A nanobody against an archaeal biotin carboxyl carrier protein

The surface this nanobody covers is a patch of strands and adjoining loops on the biotin carboxyl carrier protein subunit of acetyl-CoA carboxylase from a Euryarchaeota archaeon. It is largely charged, with a proline, a glycine and a histidine offering places for rings to rest. All structures and binding outcomes described here are computed, not measured.

Target sequence: MVEDTPYRVEIQDLLHAPTADRDAPGTASTAGRVEVRPPMPGRIVRVAVKPGDRVARHAPLAVLEAMKMQNEIPAPVAGHVREVRVKVGQGVLASDVLVVLEPE

Starting nanobody: QVQLQESGGGTVQPGGSLKLSCSAAPEYAYLLGAMGWFRQAPGQEREFVAGIWLDDGYAYYADSVKGRFTISRDNAMNAVYLQMNSVKAEDTAVYYCAAASPSGTSLGEEGMDYWGQGTQVTVSS

Folding the sequences together gives this model.
């Protein structure tokens, strides 16, 4: 018996009754990409990476300010930064993609 | 210590093609983790063109050259190449080869440890 669903590493918005680490099942990437989203709505106060960069798992990608707290957004996998879709000062929802990674 | 030797610059017509080369002596291969190309037009800041990670071949391009330029590597020759197709007048610049150590994490200018002397590319009709 095998029932294996590909795992998405994003964290859901706290404004919706979250299921712990639960996302819709599915393969994360058709070109080996992983979309990184914030765990909650907030404002980007720092972007730590540029497109083309190499990151290790857990490396900081951005810092989010929510409810007067700063939350570091780590890389969920090692890889290359394909895109950075946010700027310092930008407001984001939990559904917004901050960074797109190409896993190694 | 590491010396990057660029070649292939010159004059090319708009819409034409040119191939730039950059190499380092084989004894320096262990010091190189990434290589790339930057360019500087007169009166402008030097800007990123393209870069490649030497271990896995992952390449990244500036938006202004995507689809027209291709960076490639030849690990046996300890070299990288920039194939410039469909060139435009705004591609006129001095092109610099640069390289980063294996511990580097960025293809940007600030991540580069070694620089070539530059080679002129002129796009003129």
């Amino acid at each position: 018996m095998v029932e294996d669903t590909p795992y998405r590493v994003e964290i859901q918005d706290l404004l919706h009754a979250p299921t712990a680490d639960r996302d819709a099942p599915g393969t994360a990437s058709t070109a080996g990409r992983v979309e990184v989203r914030p765990p909650m709505p907030g404002r980007i106060v720092r972007v730590a990476v540029k497109p083309g960069d190499r990151v290790a798992r857990h490396a900081p990608l951005a810092v989010l300010e929510a409810m007067k707290m700063q939350n570091e957004i780590p890389a969920p996998v090692a890889g290359h930064v394909r895109e950075v879709r946010v700027k310092v000062g930008q407001g984001v929802l939990a559904s917004d993609v901050l960074v797109v990674l190409e896993p190694e | 210590q590491v010396q990057l030797q660029e070649s292939g610059g010159g004059t090319v017509q708009p819409g034409g093609s040119l191939k730039l080369s950059c190499s380092a002596a084989p004894e320096y291969a262990y010091l190189l983790g990434a290589m790339g190309w930057f360019r500087q037009a007169p009166g402008q800041e030097r800007e990123f063109v393209a870069g490649i990670w030497l271990d896995d071949g992952y390449a990244y391009y500036a938006d202004s050259v995507k689809g027209r330029f291709t960076i490639s590597r030849d690990n046996a020759m300890n070299a990288v190449y920039l194939q410039m197709n469909s060139v435009k007048a705004e591609d006129t610049a001095v092109y610099y080869c640069a390289a980063a150590s294996p511990s580097g994490t960025s293809l940007g200018e600030e991540g580069m440890d070694y620089w070539g002397q530059g080679t002129q590319v002129t796009v003129s009709s």

Numbering runs sequentially along each chain and follows no antibody scheme. The target contributes G52, D53, R54, H80, V81, R82 and E102 from strands, and K50, P51 and E104 from loops. The binder meets them with CDR2 and CDR3. Each trial modifies the working design, the best so far, and is compared with it.

The first trial, T105->Y with L107->V in CDR3, is predicted to bind far more loosely than the starting design. Binder T105 makes a backbone-to-backbone hydrogen bond with target R54, and L107 rests on target G52. The variant cannot be placed reliably on the target, perhaps because a bulky ring and a shorter branched side chain unsettle the loop.

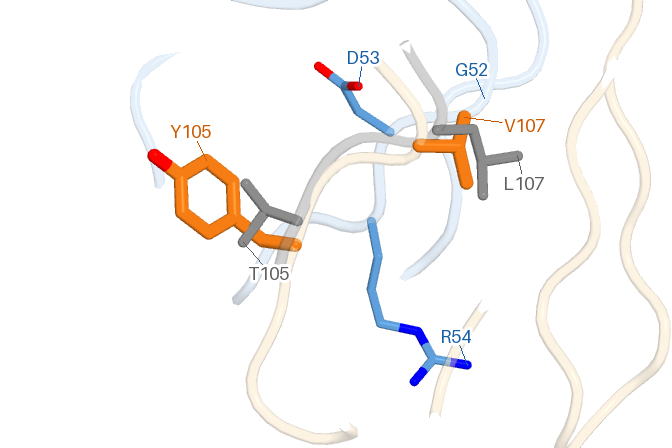
T105->Y and L107->V near target G52, D53 and R54, with old side chains gray, new ones orange and target residues blue. Throughout, dashed lines are the polar contacts of just the one model drawn; the discussion ignores those that don't recur across predictions.

Under W53->E and Y58->E in CDR2, predicted affinity falls sharply. Binder W53 hydrogen-bonds to the backbone of target G52 and lies against R54 and H80, while binder Y58 covers target H80 and E102. Glutamates give up both rings, and the one at position 58 may repel E102.

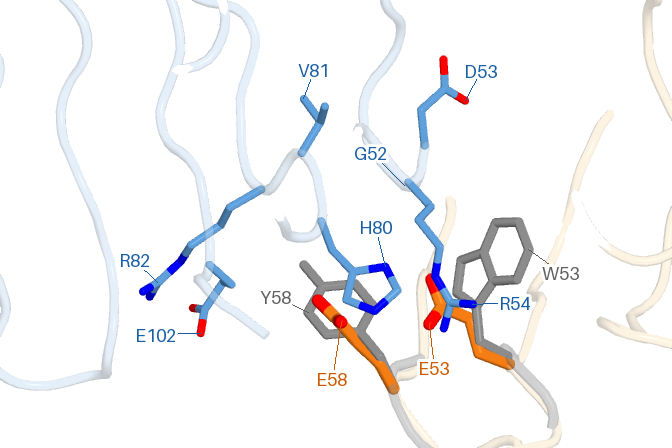
W53->E and Y58->E, overlaid on the earlier pose, near target G52, R54, H80 and E102.

If D56->S, Y60->E and S106->Y are introduced, the predicted result is severe impairment. Binder D56 forms a salt bridge with target R54 and a hydrogen bond with H80, though it sits near the like charge of E104. Binder Y60 covers target P51 and G52, and S106 hydrogen-bonds to target D53. Disturbing any of these could account for the loss.

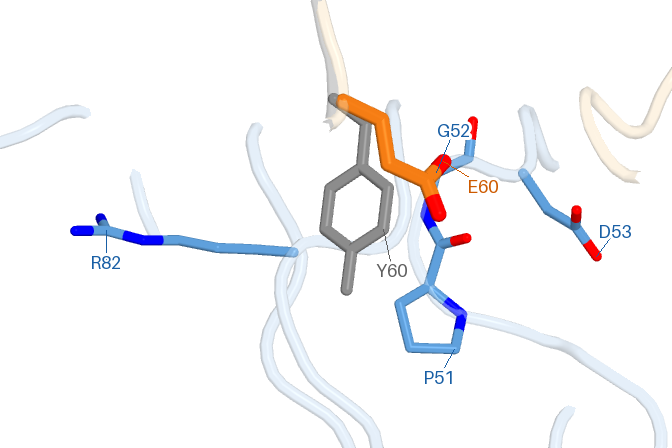
Y60->E, overlaid on the earlier pose, near target P51, G52, D53 and R82.

The S106->V and L107->F pair greatly hurts modelled binding. Valine lacks the hydroxyl that serine offers target D53, and phenylalanine may be too bulky for leucine's place against target G52.

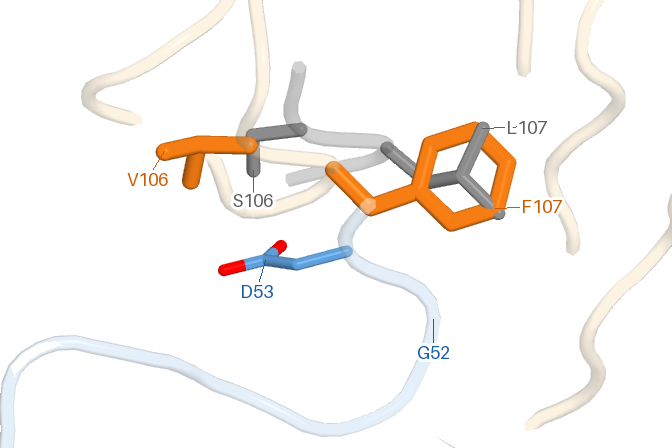
L107->F and S106->V beside target G52 and D53.

In short, the prediction for D56->N with S106->N is much worse. Both positions stay polar, but asparagine removes the charge facing target R54 and changes the reach toward target D53. Polarity alone appears insufficient.

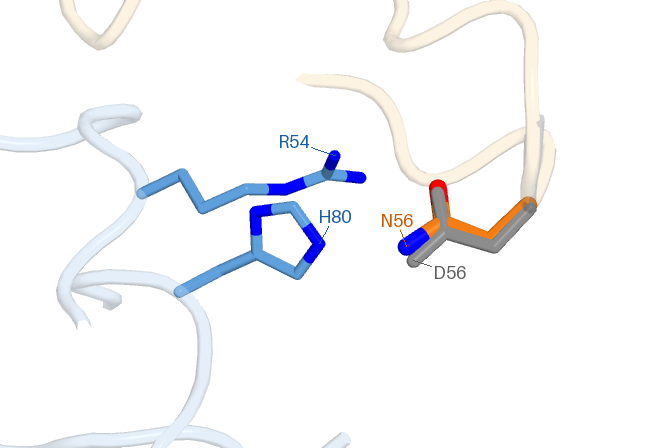
D56->N, overlaid on the earlier pose, near target R54 and H80.

With Y58->A and L107->R, binding is expected to be far looser. Alanine removes the ring lying on target H80 and E102, while arginine brings a long, charged side chain to a nonpolar contact with target G52.

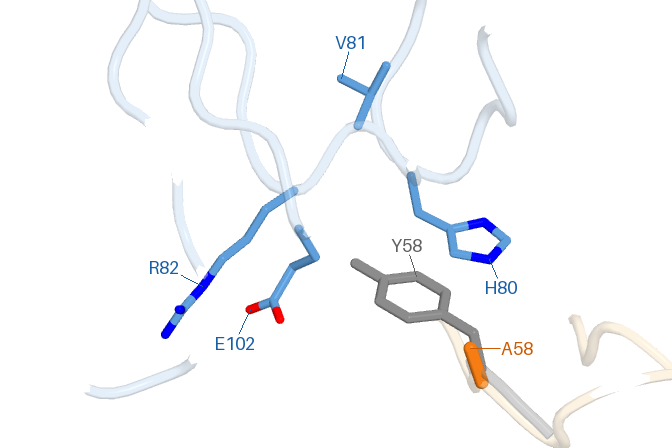
Y58->A, overlaid on the earlier pose, near target H80, V81, R82 and E102.

Under D55->S and Y58->D, computed affinity drops steeply. Serine cannot keep the salt bridge between binder D55 and target R54. Aspartate at position 58 replaces a broad ring with a short acid, probably a poor neighbour for target E102.

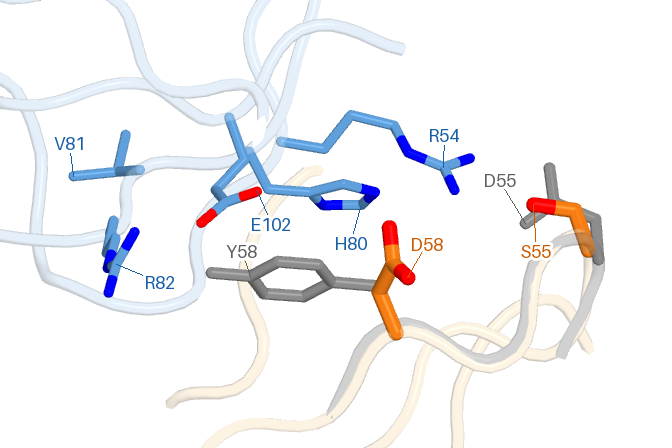
Y58->D and D55->S, overlaid on the earlier pose, near target R54, H80 and E102.

Introducing Y58->I and T105->R brings a large predicted impairment. Isoleucine is hydrophobic but has no flat face for target H80, and the new arginine may be repelled by target R54. The starting nanobody remains the working design.

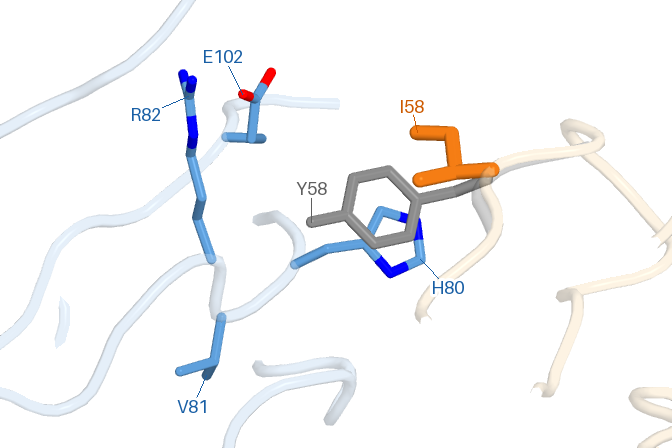
Y58->I, overlaid on the earlier pose, near target H80, V81, R82 and E102.

The Y58->F and G108->Y pair helps predicted binding. Binder F58 keeps the contacts with target H80 and E102 and also meets R82. In CDR3, where glycine had no steady contact, Y108 lies against target K50 and P51 and hydrogen-bonds to the P51 backbone. The wider footprint plausibly explains the gain, although neither substitution is isolated.

Both are carried forward. In this new working design, binder D56 keeps its hydrogen bond to target H80 but no longer bridges to R54, and binder S106 only grazes target D53.

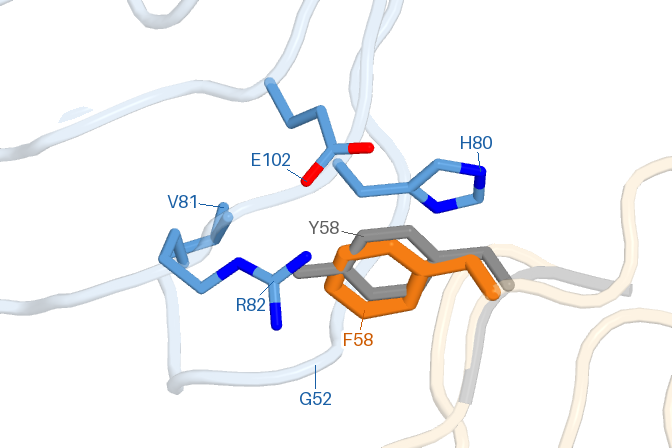
Y58->F near target G52, H80, V81, R82 and E102.

Put briefly, W53->H, F58->H and T105->D are computed to be far worse. Histidines are smaller and more polar than the rings they replace, and may cover target H80 poorly. Aspartate could in principle pair with target R54, but the variant has no dependable placement to show this.

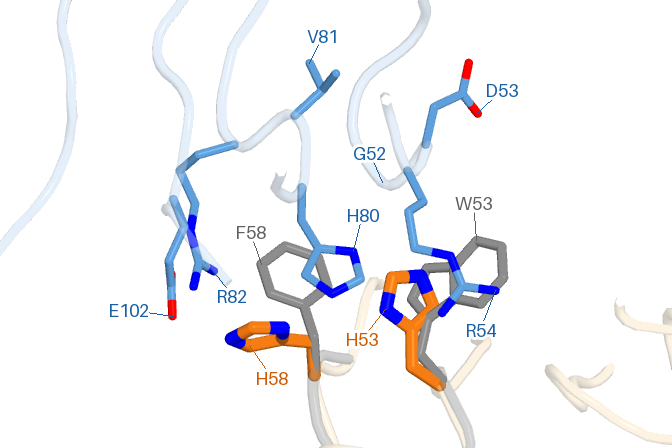
W53->H and F58->H, overlaid on the earlier pose, near target R54, H80, R82 and E102.

The trial of Y60->K with E110->R is predicted to bind much more loosely. Lysine removes the ring over target P51 and G52. Binder E110 forms a salt bridge with target K50, so reversing its charge probably turns attraction into repulsion.

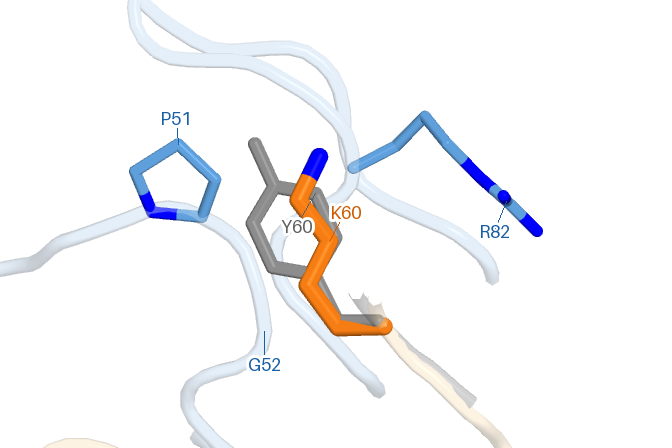
Y60->K near target P51, G52 and R82.

Under D55->A and L107->E, modelled affinity goes far down. Alanine deletes the acid paired with target R54, and glutamate puts a charge against target G52, which has no side chain to compensate for it.

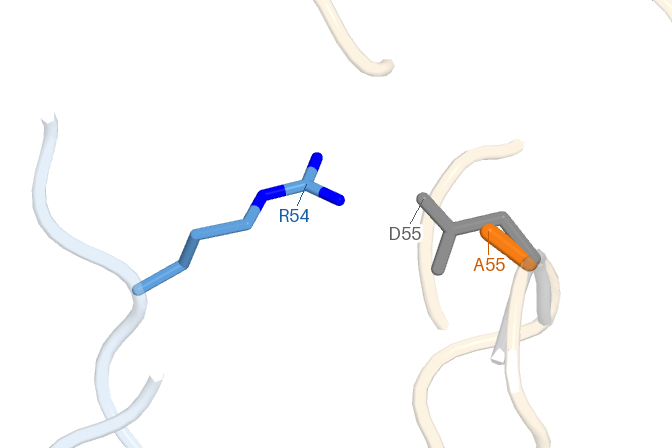
D55->A, overlaid on the earlier pose, beside target R54.

If D56->S, S106->V and L107->Y are made together, binding is expected to suffer badly. Serine may not reproduce the fit of binder D56 against target H80, and tyrosine may crowd target G52. The slight contact of binder S106 with target D53 explains little.

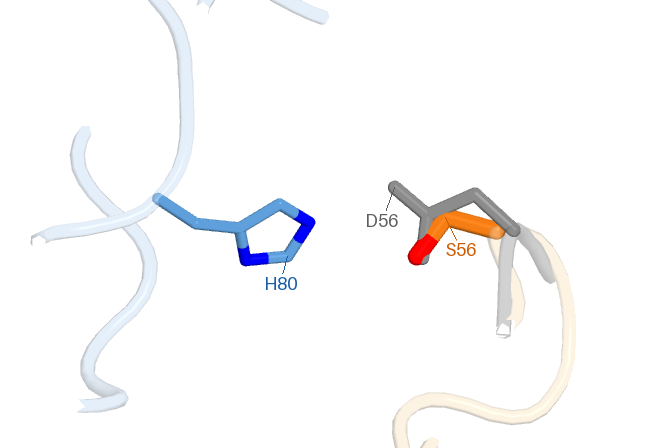
D56->S, overlaid on the earlier pose, beside target H80.

The combination of D56->T, F58->Y and Y108->G strongly hurts predicted binding. It undoes both accepted substitutions, removing the ring on target K50 and P51, and also alters a partner of target H80. The reversions are a plausible cause, but threonine may share responsibility.

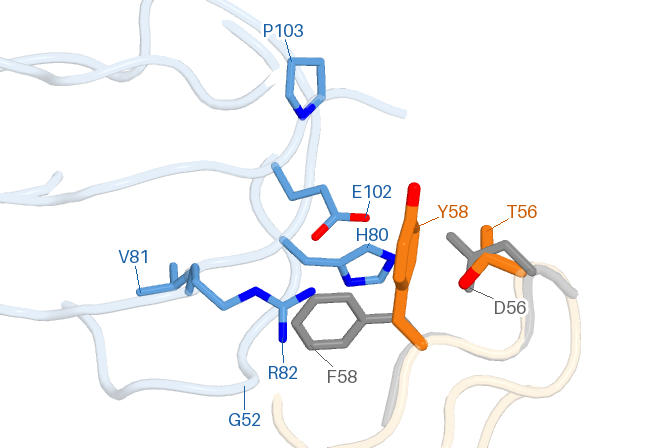
F58->Y and D56->T, overlaid on the earlier pose, near target H80, R82 and E102.

In a word, the prediction for Y28->S, D56->T and S101->R is better. Binder T56 touches and hydrogen-bonds to target H80 as aspartate did, so the charge appears dispensable in this setting, and losing it may ease repulsion near target E104. Binder positions 28 in CDR1 and 101 in CDR3 make no steady target contact before or after, and the contacts do not establish the source of the gain. All three substitutions join the working design.

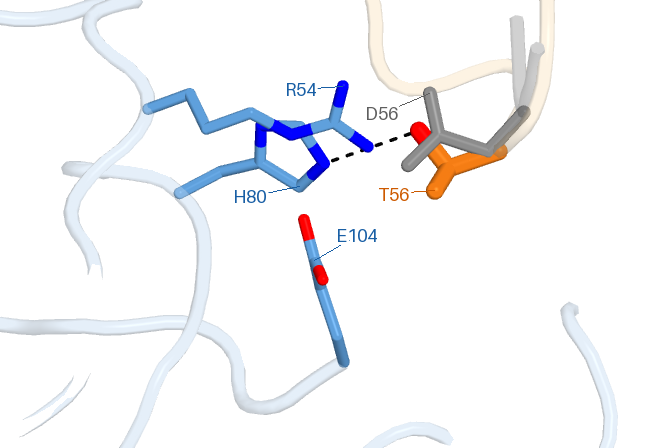
D56->T near target R54, H80 and E104.

With D55->L, G104->N and S106->P, the computed binding is far looser. Leucine resembles aspartate in shape but cannot form the salt bridge with target R54. Binder G104 has no steady target contact and S106 merely brushes target D53, yet replacing glycine and introducing proline could distort CDR3.

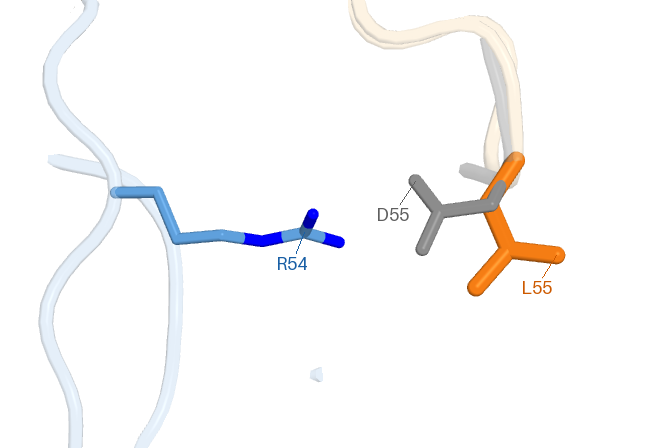
D55->L, overlaid on the earlier pose, beside target R54.

Under W53->G, F58->H and T105->E, expected affinity falls greatly. Glycine removes the whole side chain that spans target G52, R54 and H80, and histidine makes the neighbouring ring more polar. An added acid near target R54 does not rescue the combination.

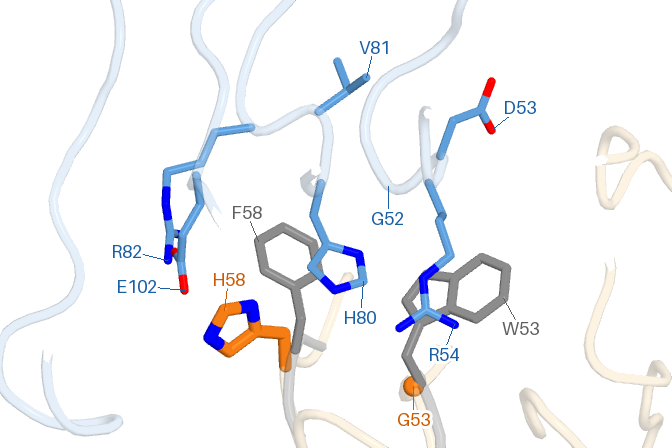
F58->H and W53->G, overlaid on the earlier pose, near target G52, R54, H80 and E102.

Introducing W53->L and Y60->N leads to a heavy predicted loss. The leucine side chain cannot donate a hydrogen bond to the backbone of target G52, and asparagine offers target P51 much less surface than tyrosine does.

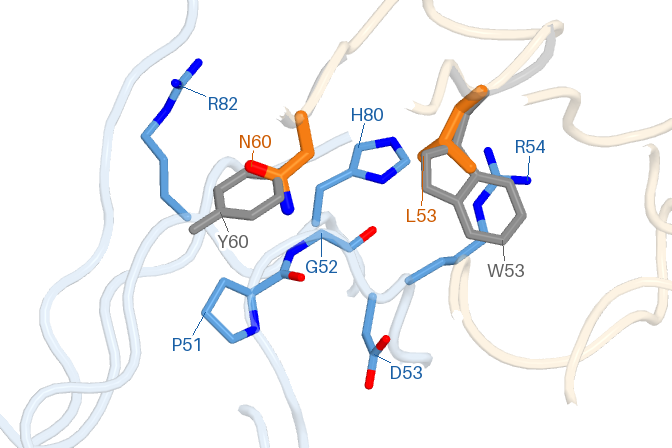
Y60->N and W53->L, overlaid on the earlier pose, near target P51, G52, R54 and H80.

The L31->R and W53->Y pair helps modelled binding. Like tryptophan, tyrosine combines a ring with a hydrogen-bond donor, and it keeps the bond to the target G52 backbone and the contacts with R54 and H80. Elsewhere, binder A59 gains a backbone hydrogen bond to target R82, and T105 now also rests against target R54, suggesting a closer seating. Binder position 31 in CDR1 has no steady target contact in either form, though an indirect contribution is possible. Both substitutions are kept.

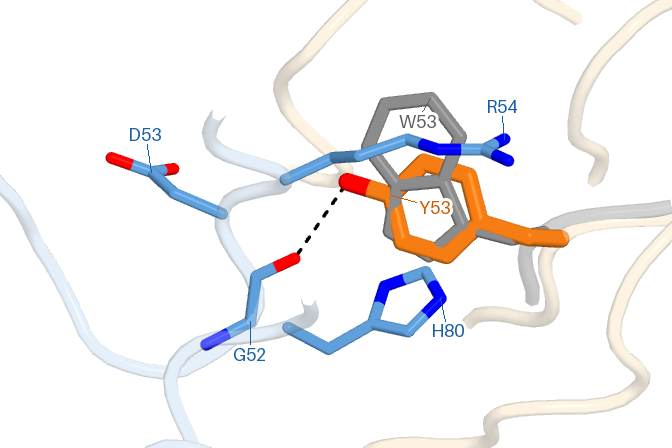
W53->Y near target G52, D53, R54 and H80.

The best design overall carries Y28->S, L31->R, W53->Y, D56->T, Y58->F, S101->R and G108->Y. It is predicted to bind far better than the starting nanobody, through a confidently modelled interface.

Final nanobody: QVQLQESGGGTVQPGGSLKLSCSAAPESAYRLGAMGWFRQAPGQEREFVAGIYLDTGFAYYADSVKGRFTISRDNAMNAVYLQMNSVKAEDTAVYYCAAARPSGTSLYEEGMDYWGQGTQVTVSS

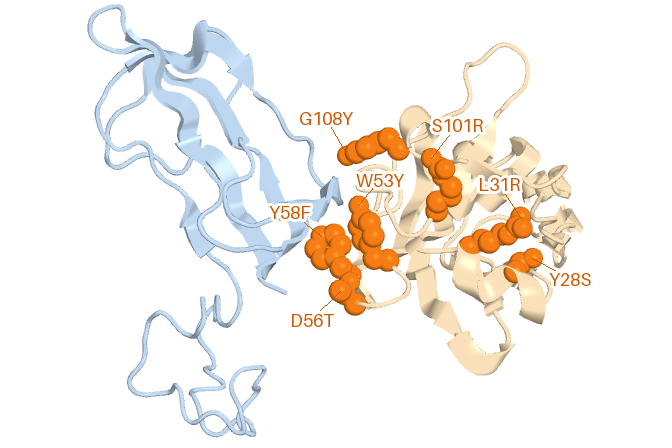
The final complex, with the target pale blue, the binder pale orange and side chains that differ from the start as orange spheres.

The predictions favor a binder that lays aromatic rings across this charged surface. In CDR2, that means tyrosine or tryptophan at 53 to bond with the target G52 backbone and cover R54 and H80, phenylalanine at 58 against target H80, R82 and E102, and tyrosine at 60 over target P51 and G52. In CDR3, tyrosine at 108 extends the cover to target K50. Around these rings, the favored designs pair binder D55 with target R54 and binder E110 with target K50, and the best offers threonine at 56 to target H80. Backbone hydrogen bonds link binder T105 and A59 to target R54 and R82, respectively.

The predictions disfavor combinations that swap the rings for small, aliphatic, charged or histidine side chains, remove the acid at binder 55 or 110, or alter binder 105 to 107. Because every trial changes several residues at once, these preferences are firmer as a pattern than at any single position.